The starting design is a 94-residue minibinder against the protein archease from an unclassified Candidatus Omnitrophota; the target sequence may represent one domain.

Target: MSPYQLFDHTADIGITIRADTAEKIFVDAAGAMFDIITDTHRIKPKIQIEIKQEAEGYDELLVGWLGELLYQYSVRGIVFKEFSVQELSPKAIRALCWGDKPADEIKTEIKAVTYHELEFRKTPEGYEAKVIFDV

Starting design: MSEEEEEEREERYERRKEAFRLLIAVGKYFRERYEAALAAAGGDPGGIDLDALEEEVMAYFDERAEEEFPDDPDMRRRVRAQARRYIQAFFAEQ

Folding the sequences together gives this model.
């Protein structure tokens, strides 16, 4: 028998977003993700990229949306600050996104957007979503 | 949902997370190598050997993918294609 047990100690970061529309959930979640990465207030968001994603429901669509933005950040070094949702349904999002390179130091390295404890639900006040980032 | 179904769902989610971690790591590696190459070229993107850079990054991907997914060649192929597509799209903009 082993004389010890290993245990998990998570340092992951989660967000809960509440808004009166699903569109605001997507926008605010993206903003929160980049606010975790760096201070965004000094960024002049002059580089535009269009993001398209498809999924089987709002919850997986939200992960895909955040994941695509994080991937664009990983490859291009662009921190996105402003978002304009052009189309949104439970199965698809198309949005225009604006950002630039970070203006301040990187606070947190996000390694993945996860499906752990993922929620996207209707509430009396609109919508609520929960996403956990692997850091 | 049965306990067996929950375990299968969690395993699927974990594999998707690990594939995504690989894509992000490769994307970051690409950016760092591109920036170093750009600096070495005096800030002139035209001075960068893009074929050599892509080869270097995809070799990094192949090594990491073998470590993370040794028994899943289909996953390695899919993630590889995605990583390469994004890199090549970046090059087309230069």
């Amino acid at each position: 028998m082993s004389p010890y047990q290993l245990f998990d100690h998570t340092a992951d970061i989660g967000i809960t977003i509440r808004a009166d529309t699903a569109e605001k959930i997507f926008v605010d979640a993206a903003g929160a993700m980049f606010d975790i990465i760096t201070d965004t207030h000094r960024i002049k968001p002059k580089i535009q990229i269009e993001i398209k994603q498809e999924a089987e429901g709002y919850d997986e669509l939200l992960v895909g949306w955040l994941g695509e933005l994080l991937y664009q950040y990983s490859v291009r070094g662009i921190v996105f600050k402003e978002f304009s949702v052009q189309e949104l349904s439970p199965k698809a999002i198309r949005a225009l996104c604006w950002g630039d390179k970070p203006a301040d130091e990187i606070k947190t390295e996000i390694k993945a957007v996860t499906y752990h404890e993922l929620e996207f639900r209707k509430t009396p006040e609109g919508y609520e979503a929960k996403v956990i980032f692997d850091v | 949902m049965s306990e067996e179904e929950e375990e299968e769902r969690e395993e699927r989610y974990e594999r998707r997370k690990e594939a995504f971690r690989l894509l992000i790591a490769v994307g970051k590696y690409f950016r760092e190598r591109y920036e170093a190459a750009l600096a070495a070229a005096g800030g002139d993107p035209g001075g960068i050997d893009l074929d050599a850079l892509e080869e270097e990054v995809m070799a990094y991907f192949d090594e990491r993918a073998e470590e993370e997914f040794p028994d899943d060649p289909d996953m390695r192929r899919r993630v590889r294609a995605q990583a390469r597509r994004y890199i090549q799209a970046f090059f087309a903009e230069q």

Binder helix 1 provides most of the interface. Its Y13 and R16 lie against target Y115, with R16 also pairing with E60. In the middle, binder F20, L23 and I24 cover a patch around target G67, L70, Y71, A112 and V113, while F30 and R31 reach the stretch from S74 to G77. From helix 3, binder Y86, F90 and E93 meet target E68, Y71, V75 and R76. Every structure here, and every gain, loss or tie, is computed rather than measured. Replacements are always in the binder, and each mutant is built on and compared with the incumbent, the best design so far.

Q82L leaves the prediction essentially unchanged. Neither glutamine nor leucine at this helix 3 position keeps a steady target contact, so the added hydrophobic surface appears to go unused.

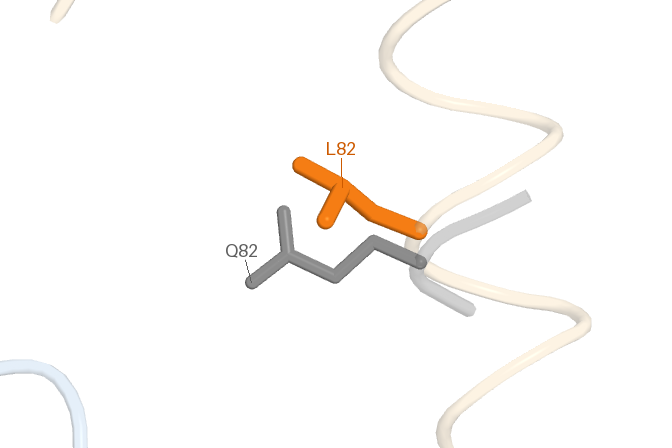
Binder Q82L, with no target residue close enough to draw; close-ups show old side chains in gray, new ones in orange and target residues in blue. Only one of the repeated predictions is pictured each time, with dashes for its possible hydrogen bonds; the text counts only contacts that most of the models share.

Y86F is computed to be neutral. Removing the hydroxyl costs the hydrogen bond to target E68, but the ring stays against Y71 and also meets Q72 and V75. That hydrogen bond seems dispensable.

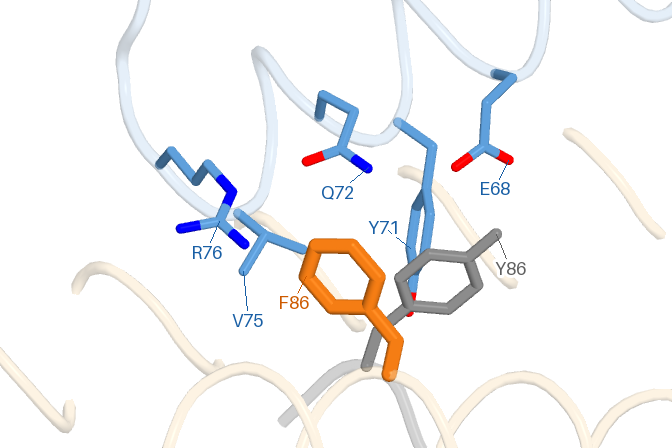
Y86F with target E68, Y71, Q72, V75 and R76.

R16K with Y86H comes out level with the incumbent. Lysine stays on target Y115 without arginine's salt bridge to E60, and histidine keeps Y71 while letting go of E68. The retained contacts with these tyrosines may suffice.

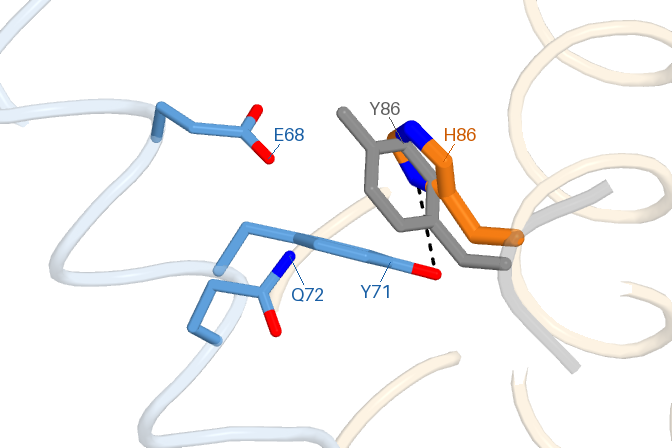
Y86H with target E68, Y71 and Q72.

G27K falls far behind in the prediction, and no reliable binding arrangement emerges. The helix 1 glycine only grazes target S74 and V75. A plausible inference is that the surfaces approach too closely here to admit a long, charged side chain.

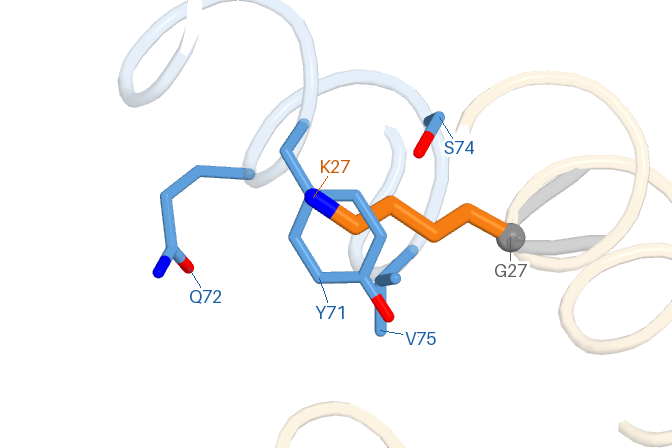
G27K, laid onto the earlier design's pose, with target Y71, Q72, S74 and V75.

K28I is computed to be unfavorable. Lysine forms a salt bridge with target E109, whereas isoleucine merely brushes S74 and V75. Binder L23 also loses Y71, and R31 loses G77 and its hydrogen bond to the S74 backbone. The missing charge pair is a likely contributor.

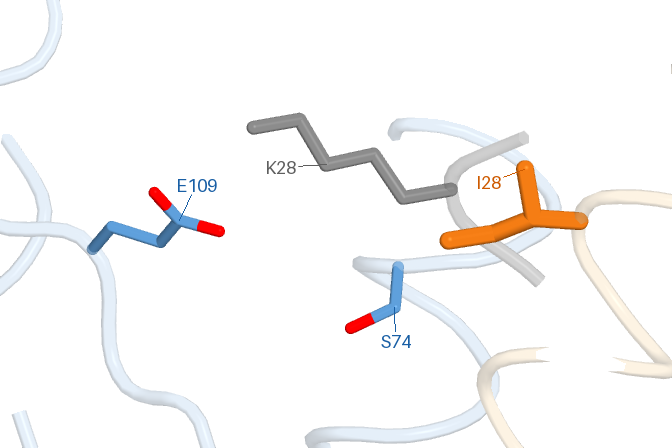
K28I with target S74 and E109.

K17Y comes out ahead in the prediction and becomes the incumbent. Where lysine rests only on target T114, tyrosine spreads over A112, T114 and D134 and hydrogen bonds to D134. A broad ring with a polar tip seems well matched to this strand surface and its carboxylate. Nearby, binder Y13 gains a hydrogen bond to E60, and R21 shifts its packing from K111 to A112.

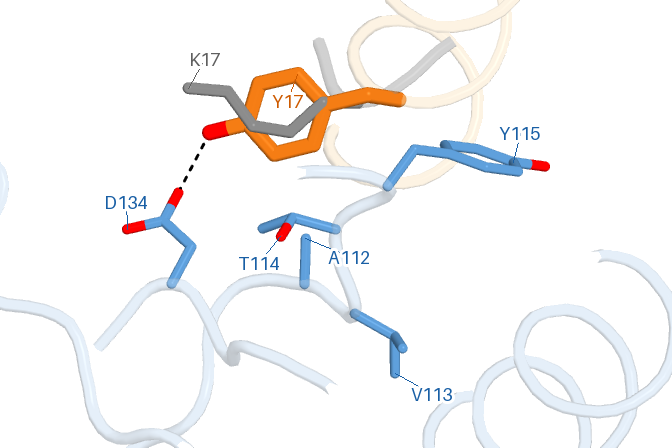
K17Y with target A112, T114, Y115 and D134.

I24N, made on this new background, has little computed effect. Isoleucine lies against target L70, Y71 and K111; asparagine keeps L70 and hydrogen bonds to S74 and the K111 backbone. The polar bonds may offset the reduced nonpolar contact.

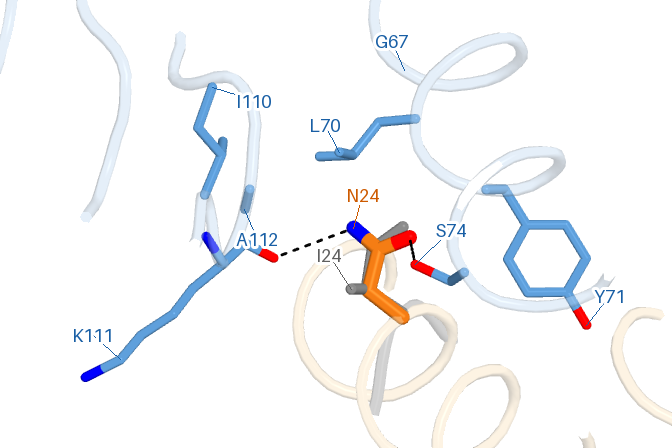
I24N with target L70, Y71, S74 and K111.

F20Y ties with the incumbent in the prediction. Phenylalanine touches target G67, L70, A112 and V113, while tyrosine retains only G67. That so much contact can go suggests that phenylalanine's fit is not critical.

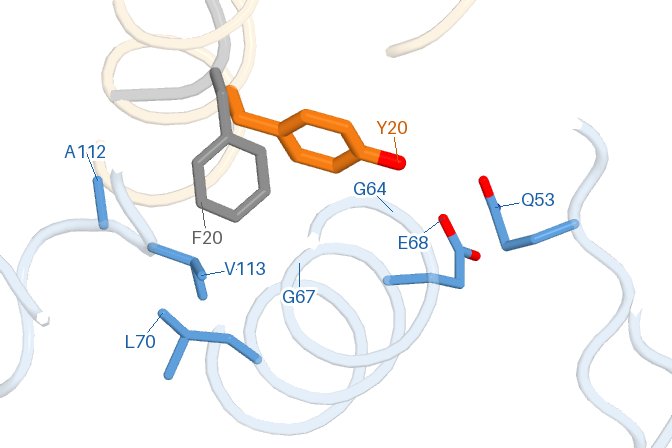
F20Y with target G67, L70, A112 and V113.

Y86H, now on its own, is computed to be neutral. Histidine gives up target E68 but lies against Y71 and hydrogen bonds to it. Contact between a ring and Y71 is common to every residue tried here.

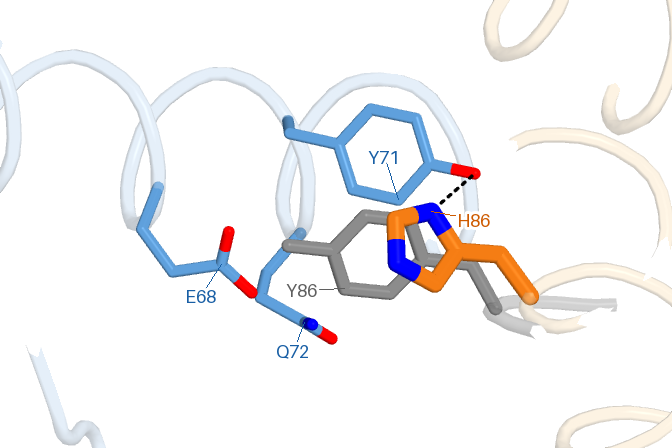
Y86H with target E68, Y71 and Q72.

R31F makes no appreciable difference to the prediction. Arginine runs along target S74 to G77 and hydrogen bonds to the S74 backbone; phenylalanine touches only R76. Binder R21 gains a hydrogen bond to the K111 backbone, perhaps compensating. Binder L23 loses Y71, so this tie shares several losses with K28I and points further toward the E109 salt bridge as the cause of that setback.

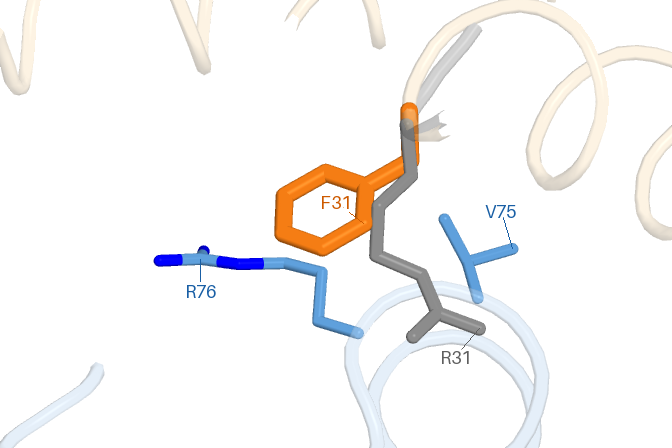
R31F with target V75 and R76, the old binder laid onto the new pose.

Y13R together with F20Q is computed to be favorable, and this mutant takes over as incumbent, retaining Y17. Arginine keeps tyrosine's contacts with target E60 and Y115 and forms salt bridges with D59 and E60, as suits an acidic patch. Glutamine gives up G67 and L70 but stays on A112 and V113, and its amide hydrogen bonds to the V113 backbone, which phenylalanine cannot do. Binder Y17 also gains Y115. Neither replacement is tested alone, so the credit belongs to the pair.

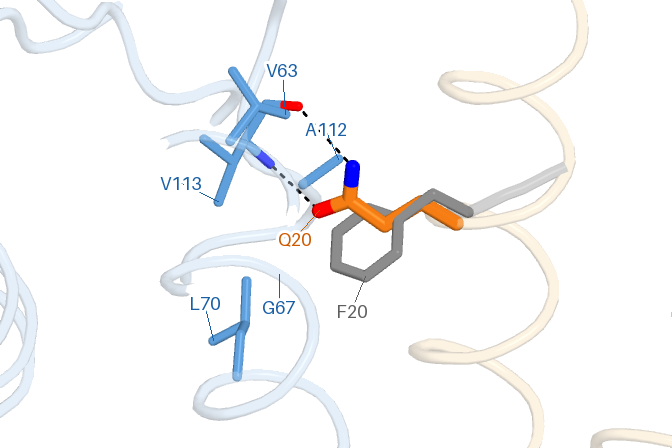
F20Q with target V63, G67, L70, A112 and V113.

M1P neither helps nor hurts in the prediction. The binder's N-terminal residue has no lasting contact with the target as either methionine or proline.

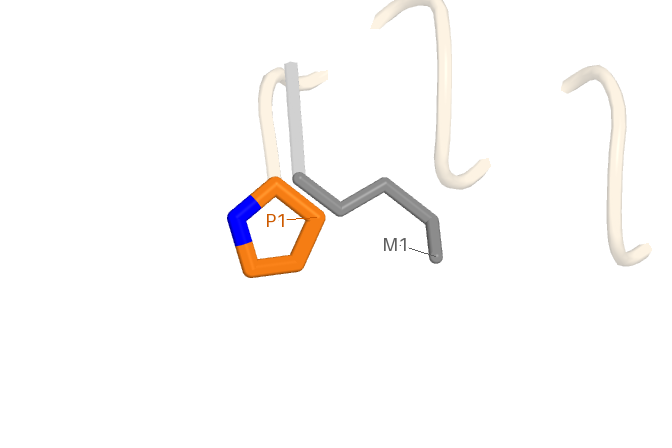
M1P, with no target residue close enough to draw.

M1P combined with R16L also comes out level. Proline remains away from the interface, while leucine keeps target Y115 and forfeits the salt bridge to E60. As with lysine, an aliphatic stretch against the Y115 ring appears to be enough.

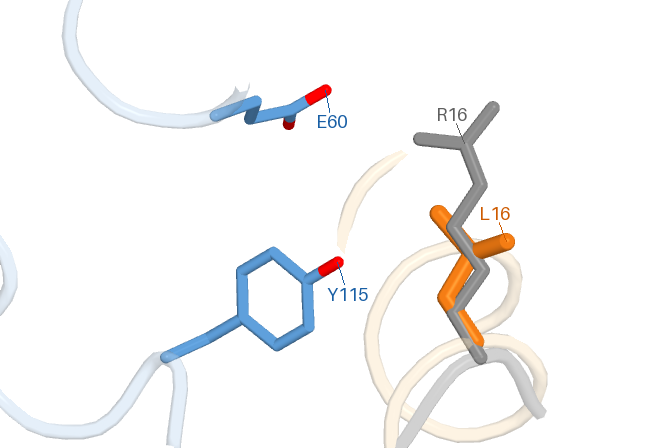
R16L with target E60 and Y115.

For R21H with I24V, the computed result is a tie. Arginine pairs with target D134 but sits near the similarly charged K111; histidine sheds both interactions and lies on K111 and A112, so attraction and repulsion may cancel. The smaller valine keeps L70 and loses Y71 and K111.

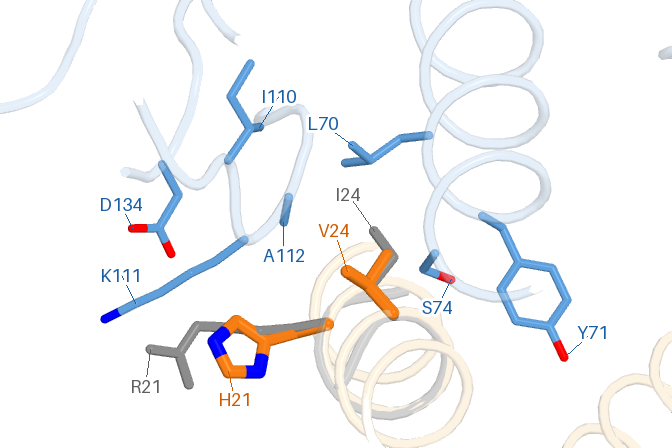
R21H and I24V with target L70, Y71, K111, A112 and D134.

A25E is neutral in the prediction. Although it lies in helix 1, this position makes no persistent target contact with either side chain, so the new charge has no evident partner.

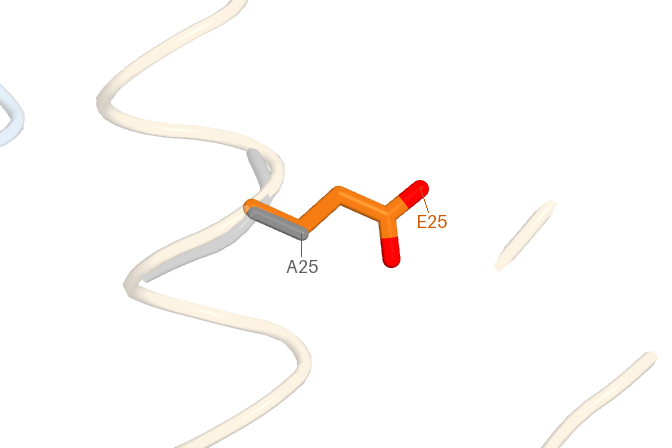
A25E, with no target residue close enough to draw.

R21F with I24V keeps pace with the incumbent in the prediction. Phenylalanine, like histidine, trades the salt bridge with target D134 for contact with K111 and A112, and valine again holds only L70. Position 21 does not seem to need a charge.

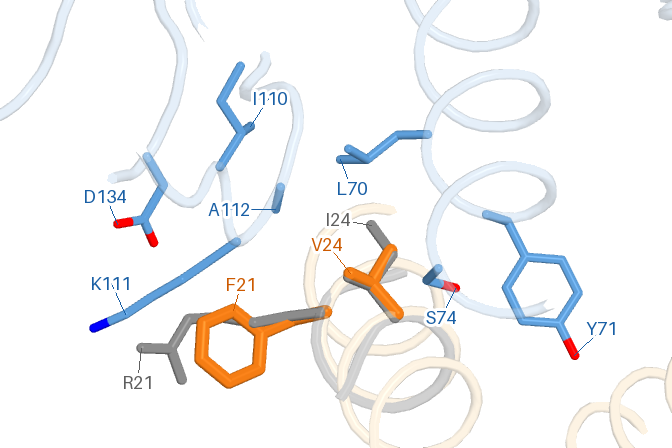
R21F and I24V with target L70, Y71, K111, A112 and D134.

L23I with F30M comes out behind in the prediction. Isoleucine still meets target Y71 and methionine still meets V75. The binder I24 backbone gains a hydrogen bond to S74, and F90 loses R76, as it does in the neutral F20Y mutant. These contacts do not explain the decline, and neither replacement can be singled out.

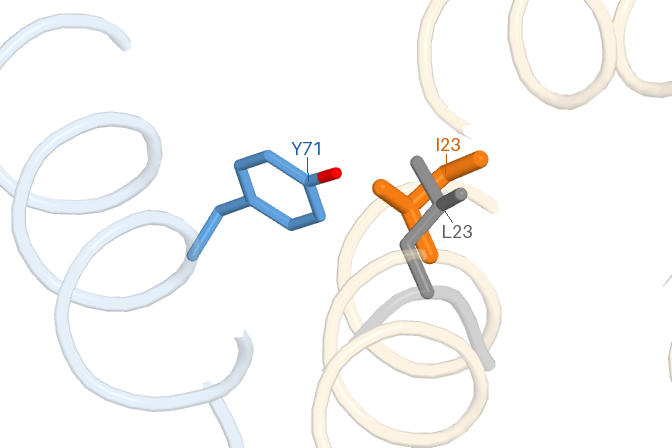
L23I with target Y71.

R13I with G27D is computed to be strongly unfavorable, and the model cannot place the binder with confidence. Isoleucine cannot reproduce arginine's salt bridges to target D59 and E60, and aspartate adds bulk and charge where glycine skims Y71, S74 and V75. Either could be responsible, though the G27K result makes crowding at position 27 plausible.

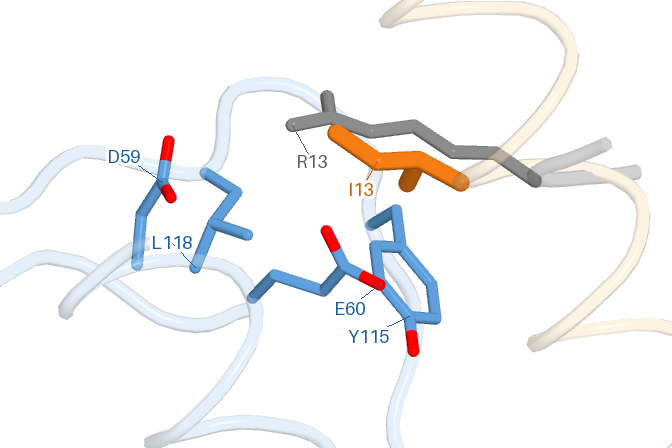
R13I with target D59, E60, Y115 and L118.

R21F with F90E produces no clear change in the prediction. Phenylalanine 21 stays on target A112 without the D134 salt bridge. Glutamate 90 loses V75 but forms a salt bridge with R76, which may make up for reduced packing, including that of binder F30 on V75 and I24 on L70.

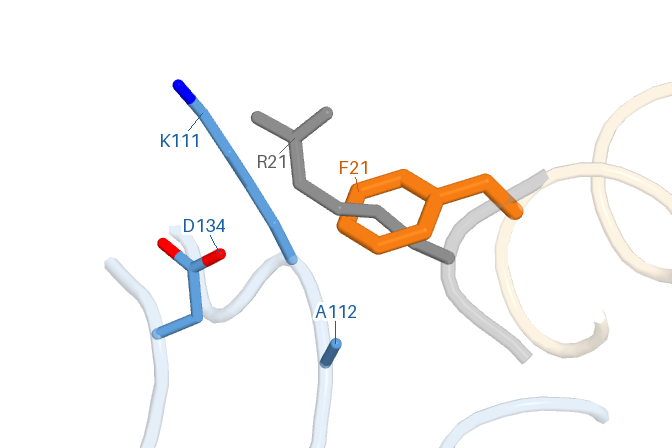
R21F with target K111, A112 and D134.

The best design overall carries Y13R, K17Y and F20Q. It comes out far ahead of the start in the prediction, with a confidently modelled interface.

Final design: MSEEEEEEREERRERRYEAQRLLIAVGKYFRERYEAALAAAGGDPGGIDLDALEEEVMAYFDERAEEEFPDDPDMRRRVRAQARRYIQAFFAEQ

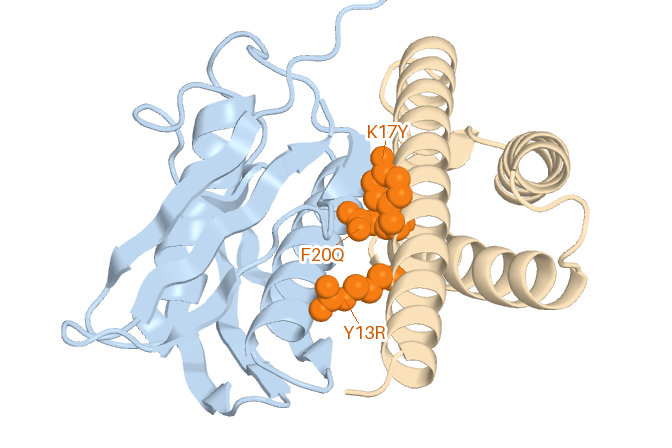
The final complex, with the target in pale blue, the binder in pale orange and side chains that differ from the start as orange spheres.

Against this target, the predictions favor a helix that brings positive charge to target D59 and E60 and polar groups to the neighboring strands. Binder R13 serves the acidic patch, joined at E60 by R12 and R16 in the final model. Position 17 favors tyrosine, covering target A112, T114 and Y115 and hydrogen bonding to D134. Glutamine at position 20, bonded to the V113 backbone, is favored in combination with R13.

Further along, the predictions favor keeping glycine at position 27, where the binder passes close to target S74 and V75, and the hydrophobic pair L23 and F30 against Y71 and V75. Lysine is preferred to isoleucine at position 28, although its salt bridge to E109 is not among the final model's contacts. Helix 3 completes the interface with a ring at position 86 against target Y71, and with F90 and E93 at R76.

The predictions tolerate the alternatives tried at binder positions 16, 21, 24, 31, 86 and 90, and gain nothing from those at 1, 25 and 82, which lack steady target contact. They argue against replacing L23 and F30 together with isoleucine and methionine and, most strongly, against a bulkier, charged side chain at position 27.